# Designing a minibinder against a Macrococcus response regulator

A phenylalanine on a helix was the landmark of this site on a DNA-binding response regulator from Macrococcus. Other hydrophobic residues lay around it, along with two glutamates, an arginine and a short loop. The starting design, a minibinder of 64 residues, met this surface with two helices.

Target sequence: MPSILIVEDELEIAELIKFILVREGFGKVDIASTFAQAKLMISTHYDTYLLDINLGDGSGYDLGNEIREMTDAPILYVSANTQDRDKIKGFQNGADDYITKPFNPMELAVRVKVNVERYMKSGKKEKALYSFDERNAELTVRDKKYLLSGKQYLLMQYLYEHQDEICTKEQIYEAVWENQFVDDNTVMVHIRKLREKLEVEPSKPKLLLTSRGIGYILKSGEDK

Starting binder sequence: SLGPDELEAQLNREYADWRVRFDDQAANQGRLSPAIVAARWQELIPIFVSIMKRMRELAERRAQ

Predicted structure:
């Protein structure tokens, strides 16, 4: 169940929000009533943050900047007026959503849930062990990025378009070398170079496998 | 003025009444105009705040 930190100096308002969110299935709902308290609490991860812009001892904007440095989890701001909302829209860290006081409790609940669910599906889609942006020729393996070019790009593109399918050496020669004669060593060199990027241990591949005597298969980076 | 136990009983009755109104509003606001929905929440939220504030004050008195 998702967790949320509410930063709101009007304690009874924070308690109402907590009441609503617990009803909506949040498993951990914590309240910080001051900027100082919130700074201590953000050392713990939350799946979303609901921040009042104006705190007695600090700014919700500044707190949001600190949170964004640590996580991409949704940040929703609560503001008393449109002037504060426009200021949020101008910030480089960007708010995921905002809520204007006086708020509709059911609308607040919907906005929080939608943002958390979107984040949980996209940001916590089981991290693909790799992803490949064909348009930009960019291979991402965990947090390292590689720009592919030439035969490396064409080979990765072909394997990726046929992921989870065996690609025969003849198919690879046709697609990448346009039926030009190449020996097995040429393909092997390029496969090894891809493994150096894709695999934790290139000599014991888990993603780019050899089908002995036939060809190669690139496994999907998704969970099994 | 009411003693602590009597005040607690009154606040619990106020909360029960508020809870019925809250649940009704939450379940049925989709059938109402935005203006009516806003007005009803502007009525209900301060009632909750008042109840919770007075409950906290009562708890502080009893701890002394």
């Amino acid at each position: 169940m998702p967790s949320i930190l509410i930063v709101e100096d009007e304690l009874e308002i924070a308690e109402l929000i907590k009441f609503i969110l617990v009803r909506e299935g949040f498993g951990k709902v914590d309240i910080a009533s001051t900027f100082a308290q919130a700074k201590l609490m953000i050392s713990t991860h939350y799946d979303t943050y609901l921040l009042d812009i104006n705190l007695g001892d600090g700014s919700g904007y500044d707190l949001g900047n600190e949170i964004r440095e640590m996580t991409d989890a949704p940040i929703l701001y609560v503001s008393a007026n449109t002037q504060d909302r426009d200021k949020i829209k101008g910030f480089q860290n960007g708010a995921d959503d905002y809520i204007t006081k006086p708020f509709n409790p059911m609308e607040l609940a919907v906005r929080v849930k939608v943002n958390v669910e979107r984040y949980m599906k996209s940001g916590k889609k089981e991290k693909a062990l790799y992803s490949f942006d064909e348009r930009n020729a960019e291979l991402t393996v965990r947090d390292k990025k590689y720009l592919l070019s030439g035969k490396q790009y064409l080979l990765m593109q072909y394997l990726y378009e046929h992921q989870d399918e065996i690609c025969t050496k003849e198919q690879i020669y046709e697609a990448v070398w346009e039926n030009q004669f190449v020996d097995d060593n040429t393909v092997m060199v390029h496969i090894r170079k891809l493994r150096e990027k894709l695999e934790v241990e290139p000599s014991k591949p888990k993603l780019l496998l050899t089908s002995r005597g036939i060809g190669y298969i690139l496994k999907s980076g998704e969970d099994k | 003025s009411l003693g602590p136990d009597e005040l607690e009983a009154q606040l619990n009755r106020e909360y029960a009444d508020w809870r019925v109104r809250f649940d009704d509003q939450a379940a049925n606001q989709g059938r109402l105009s935005p203006a009516i929905v806003a007005a009803r929440w502007q009525e209900l939220i301060p009632i909750f705040v008042s109840i919770m504030k007075r409950m906290r004050e009562l708890a502080e008195r009893r701890a002394q």

The binder's first helix faced target L16, F19, R23 and M106. Its second helix reached from target P102, N104 and P105 across L16 to E12 and L11.

All structures and binding changes here came from a model's predictions, and none was measured. Each variant was built on the best design so far, called the reference, and compared with it.

Variant 1. Predicted affinity following M52G turned out far lower. In the starting design, M52 on the second helix rested against target E12, and with glycine there the model could not place the binder with confidence. Glycine removes the side chain and tends to destabilize helices, and either effect could explain the loss. The starting design remained the reference.

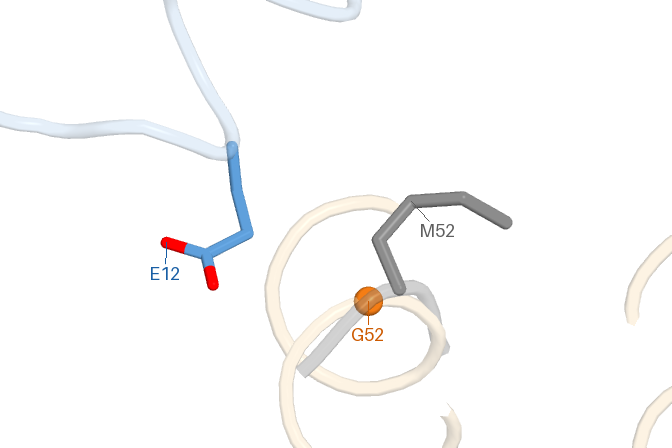
M52G laid onto the earlier pose beside target E12, with the old side chain in gray, the new residue in orange and the target in blue. Throughout, dashed lines are the polar contacts of just the one model drawn; the text goes by what most predictions agree on, which may be fewer bonds.

Variant 2. Owing to R19K+R31K, the modelled complex strengthened. On the first helix, binder R19 had lain against target F19, close to the like charge of target R23. Lysine kept the packing without that close approach, which may have eased repulsion. Binder position 31 had no steady contact before or after, and binder V49 lost its contact with target I13. Neither substitution was tested alone, and both entered the reference.

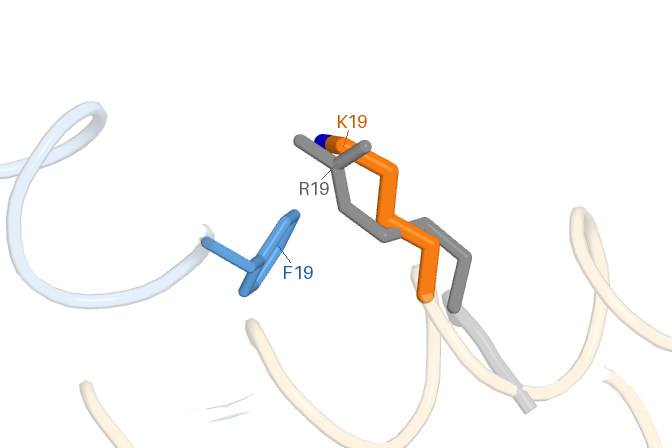
Binder R19K beside target F19.

Variant 3. With Q29M, predicted binding went down. In the reference, Q29 on the first helix touched target M106 and formed a hydrogen bond to target N104. Methionine preserved only the M106 contact, suggesting that the polar amide was useful beside the target's loop. Glutamine stayed.

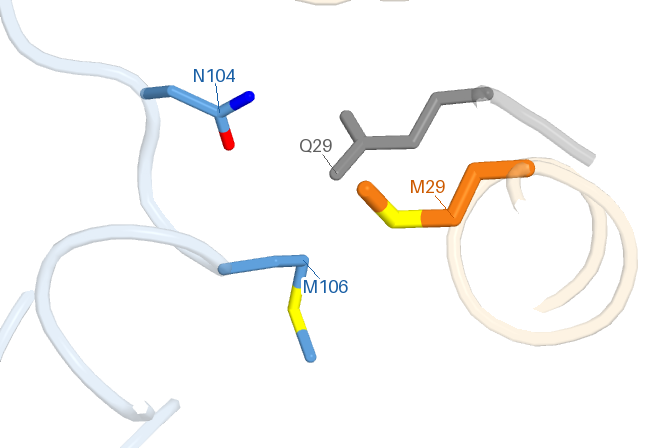
Binder Q29M with target N104 and M106.

Variant 4. Swapped into the updated reference, M52G severely impaired predicted binding. Binder M52 had still been packed against target E12, and no reliable pose emerged without it. The two new lysines on the first helix evidently did not compensate, and the variant was dropped.

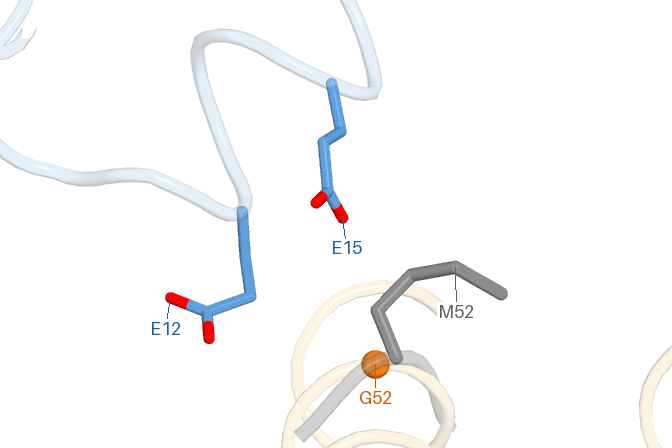
M52G laid onto the earlier pose, with target E12 and E15.

Variant 5. The computed effect of D23E+Q25T on binding was an improvement. On the first helix, D23 had formed a salt bridge with target R23. Glutamate, one carbon longer, kept the bridge and also packed against that arginine, while binder position 25 had no steady contact in either form. The extra reach was a plausible cause, although the pair was never separated. Both substitutions were carried forward.

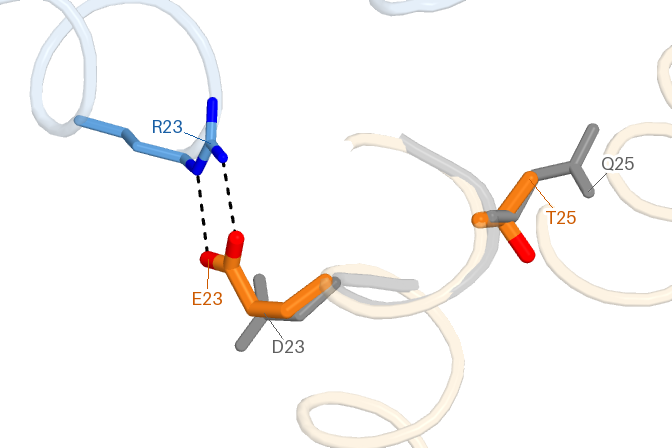
Binder D23E+Q25T with target R23.

Variant 6. One would expect M52G, made on this newer reference, to bind the target far more weakly. Removing the methionine that leaned on target E12 again left the binder's placement uncertain. The same result in three backgrounds made a strong case for M52, which was retained.

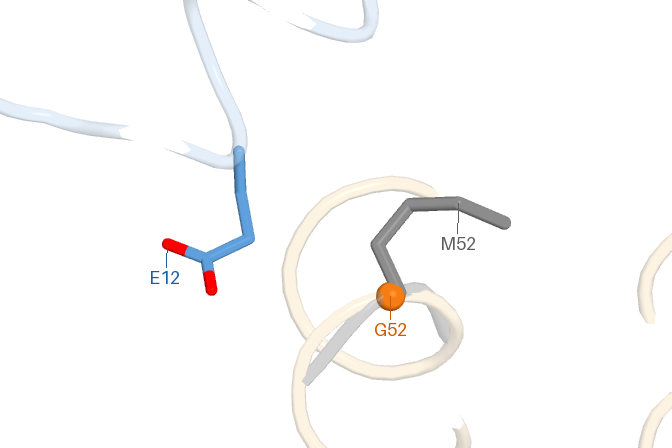
M52G overlaid on the reference pose next to target E12.

Variant 7. Modelled affinity after E23D+R56Y came out much lower, and the reference stood. Binder E23 had engaged target R23, while R56 on the second helix had touched target L11 and formed a salt bridge with target E12. The variant gave no dependable pose. Aspartate at binder position 23 had supported a pose earlier, so suspicion fell on the tyrosine, which lacks arginine's positive charge, but the pairing left that unproven.

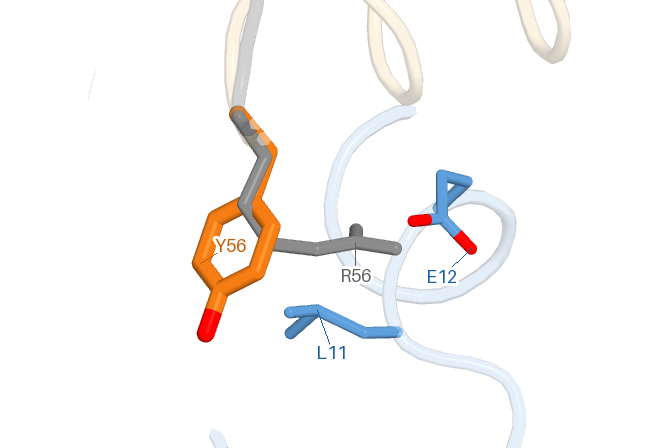
R56Y laid onto the earlier pose, with target L11 and E12.

Variant 8. As a result of K19I, the predicted complex grew stronger. Both lysine and isoleucine at this first-helix position packed against target F19, so the contacts alone did not explain the gain. An uncharged, hydrophobic side chain may have been a better neighbor for an aromatic ring with target R23 nearby. I19 joined the reference.

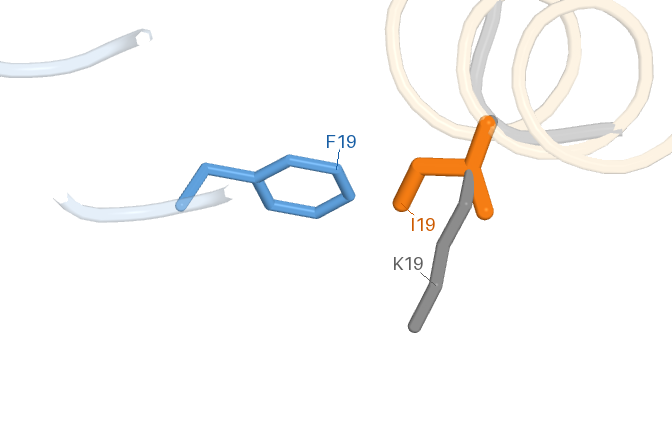
Binder K19I beside target F19.

Variant 9. With F22L, computed binding fell sharply. By now F22, on the first helix, nestled among target F19, I20, R23, P105 and M106, whereas leucine reached only F19 and I20. Binder E23 also stopped packing against target R23, and a new contact between binder W41 and target M106 did not make up the difference. Leucine seemed too small to span this part of the site, and F22 stayed.

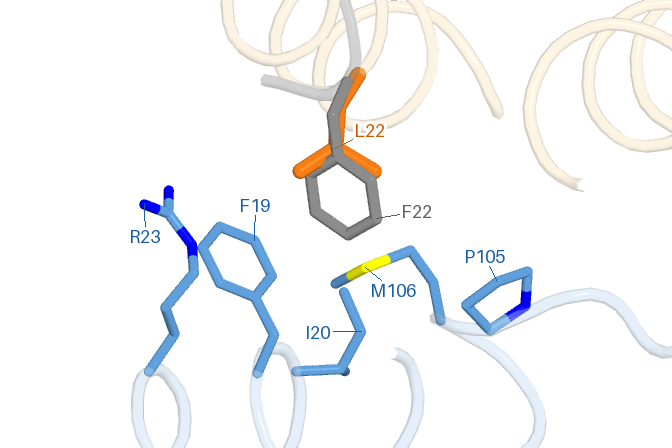
Binder F22L among target F19, I20, R23, P105 and M106.

Variant 10. Introduced into the reference, K53N greatly impaired modelled binding and was discarded. Asparagine on the second helix still touched target E12, as lysine had, but binder F22 lost its contacts with target R23 and P105. A short, neutral side chain may have complemented the glutamate less well and let the binder shift.

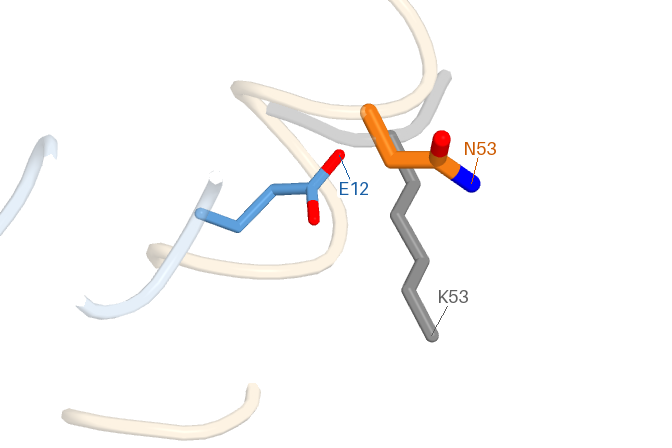
Binder K53N beside target E12.

Variant 11. The predicted effect of P46A, judged against the reference, was an improvement in binding. Neither residue made steady contact with the target, so the contacts offered no explanation. Position 46 lay within the binder's second helix, however, where proline interrupts backbone hydrogen bonding. Alanine may have steadied the stretch carrying binder I45, F48 and V49. This variant became the reference.

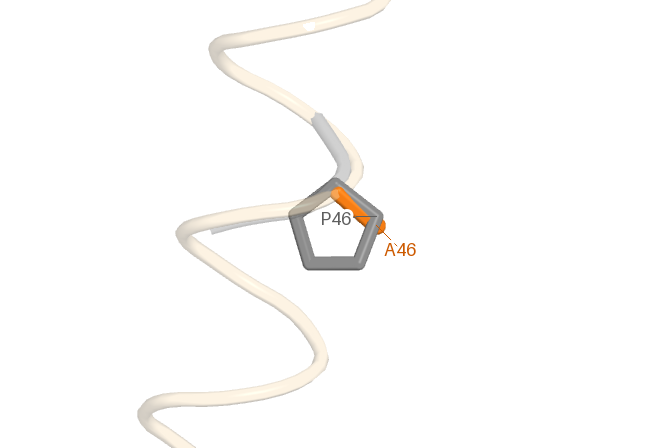
P46A on the binder, with no target residue near enough to be drawn.

Variant 12. The F48N variant would be expected to bind far more weakly than the reference. On the second helix, F48 had lain across target E15 and L16, and with asparagine the model found no convincing arrangement. A small polar amide was probably a poor replacement for a ring covering leucine and the carbon chain of glutamate. F48 was kept.

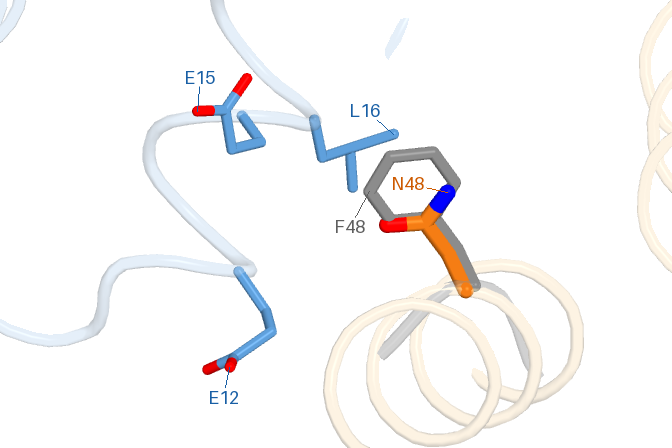
F48N laid onto the earlier pose, with target E12, E15 and L16.

Variant 13. Predicted affinity following Y15F+I36A was essentially unchanged. Position 15 on the binder's first helix only grazed target F19, with or without its hydroxyl, and position 36 on the second helix had no lasting contact either way. Both appeared peripheral to the interface, and neither substitution was adopted.

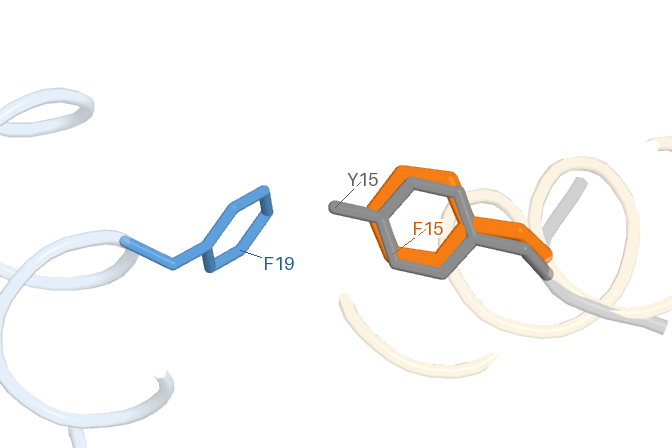
Binder Y15F near target F19.

Variant 14. Owing to F22Y+R56A, the modelled complex weakened greatly, and no trustworthy pose remained. Tyrosine added a hydroxyl to the binder ring that had sat in the largely hydrophobic patch around target F19, I20 and P105. Alanine removed the charge that had paired with target E12. Either or both could have been responsible, and the reference was left as it was.

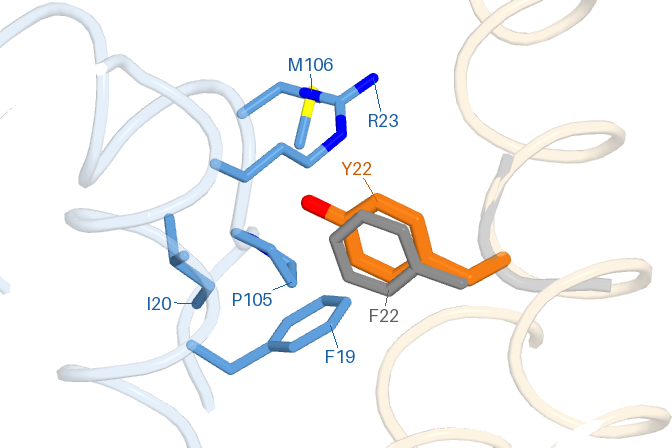
F22Y laid onto the earlier pose, with target F19, I20, R23, P105 and M106.

Variant 15. With K53R, predicted binding stayed about where it was. Arginine kept the packing against target E12 and added a salt bridge to it, while binder W41 picked up a contact with target M106. The extra contacts brought no clear gain, suggesting that either long, positive side chain served here. The reference kept lysine.

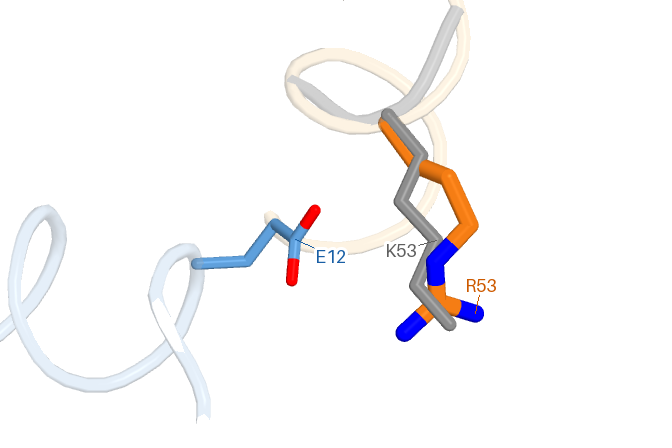
Binder K53R beside target E12.

Variant 16. Placed in the reference, F48D badly impaired computed binding and was rejected. As with asparagine, losing the ring that covered target E15 and L16 left the binder without a reliable pose. Aspartate may also have been repelled by target E12 and E15, but the neutral amide's failure pointed to lost hydrophobic packing as the shared problem.

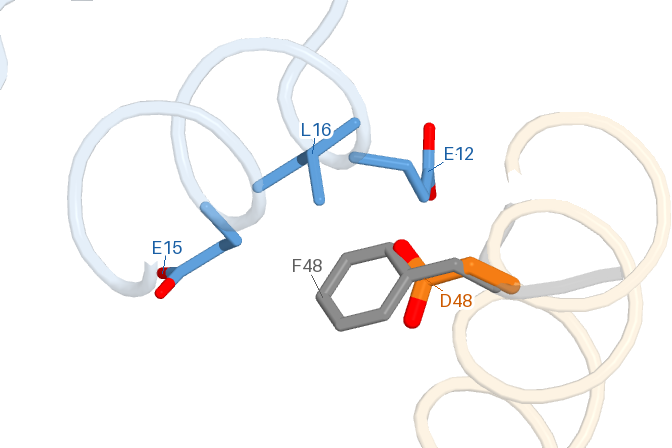
F48D laid onto the earlier pose, with target E12, E15 and L16.

Variant 17. The modelled effect of Y15F+K53M on binding was a reduction, and neither substitution was kept. Binder F15 still only brushed target F19, and binder M53 packed against target E12 as lysine had. Y15F had been tolerated alongside I36A, so the missing positive charge at position 53 was the likelier cause, though it was not isolated.

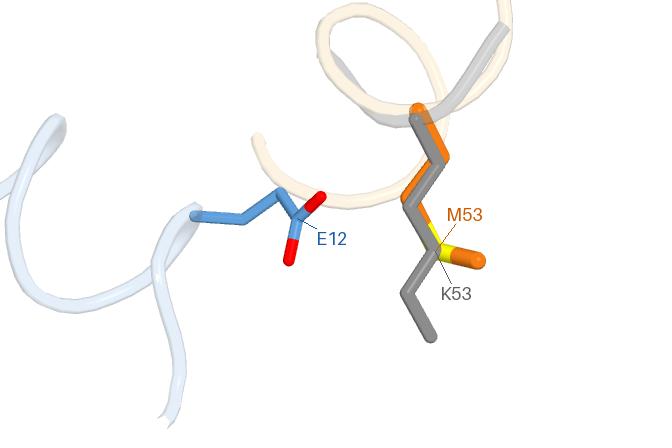
Binder K53M beside target E12.

Variant 18. One would expect F22M+Q42E to bind more weakly than the reference. Binder M22 held on to target F19 and R23 but lost I20, P105 and M106. Position 42 on the second helix only skimmed target P102 before and after, while binder W41 and I45 gained contacts with target M106 and P105, respectively. Loss of the broad ring was the probable cause, consistent with F22L, although Q42E may have contributed. The pair was set aside.

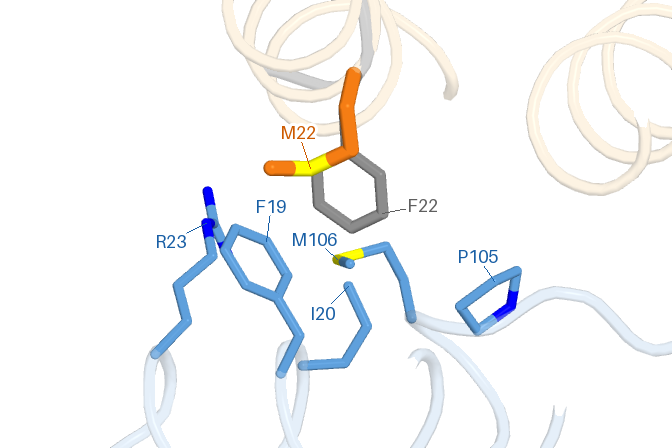
Binder F22M among target F19, I20, R23, P105 and M106.

The best design overall was variant 11, which differed from the start by R19I+D23E+Q25T+R31K+P46A. It had a confidently modelled interface and was predicted to bind far better than the starting design.

Final binder sequence: SLGPDELEAQLNREYADWIVRFEDTAANQGKLSPAIVAARWQELIAIFVSIMKRMRELAERRAQ

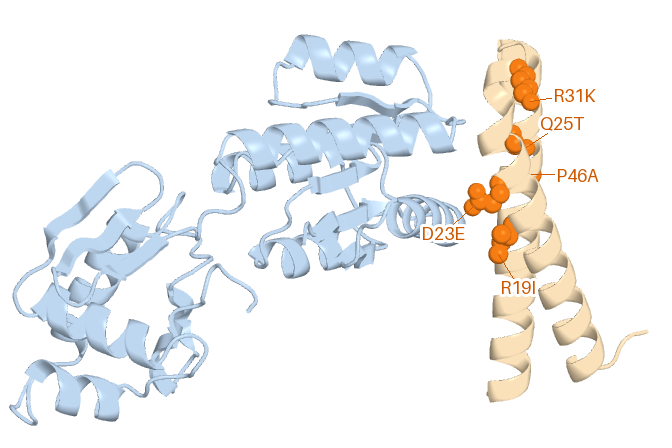
The whole final complex, with the target in pale blue, the binder in pale orange and the side chains that differ from the start as orange spheres.

Against this target, the predictions favored two phenylalanine anchors on the binder: F22 in the patch formed by target F19, I20, R23, P105 and M106, and F48 over target E15 and L16. Around target E12, they favored methionine at binder position 52, lysine or arginine at 53 and probably arginine at 56, which was changed only in pairs. Near the target's loop, glutamine at binder position 29 offered a hydrogen bond to target N104. Binder W18, A26, W41, I45 and V49 completed the interface but were never varied.

The predicted gains came around those anchors, with isoleucine at binder position 19, helix-friendly alanine at 46 and, as part of a pair, glutamate at 23 facing target R23. The changes to avoid, according to the model, were glycine at binder position 52, small polar residues at 48, neutral residues at 53 and the loss of the aromatic ring at 22.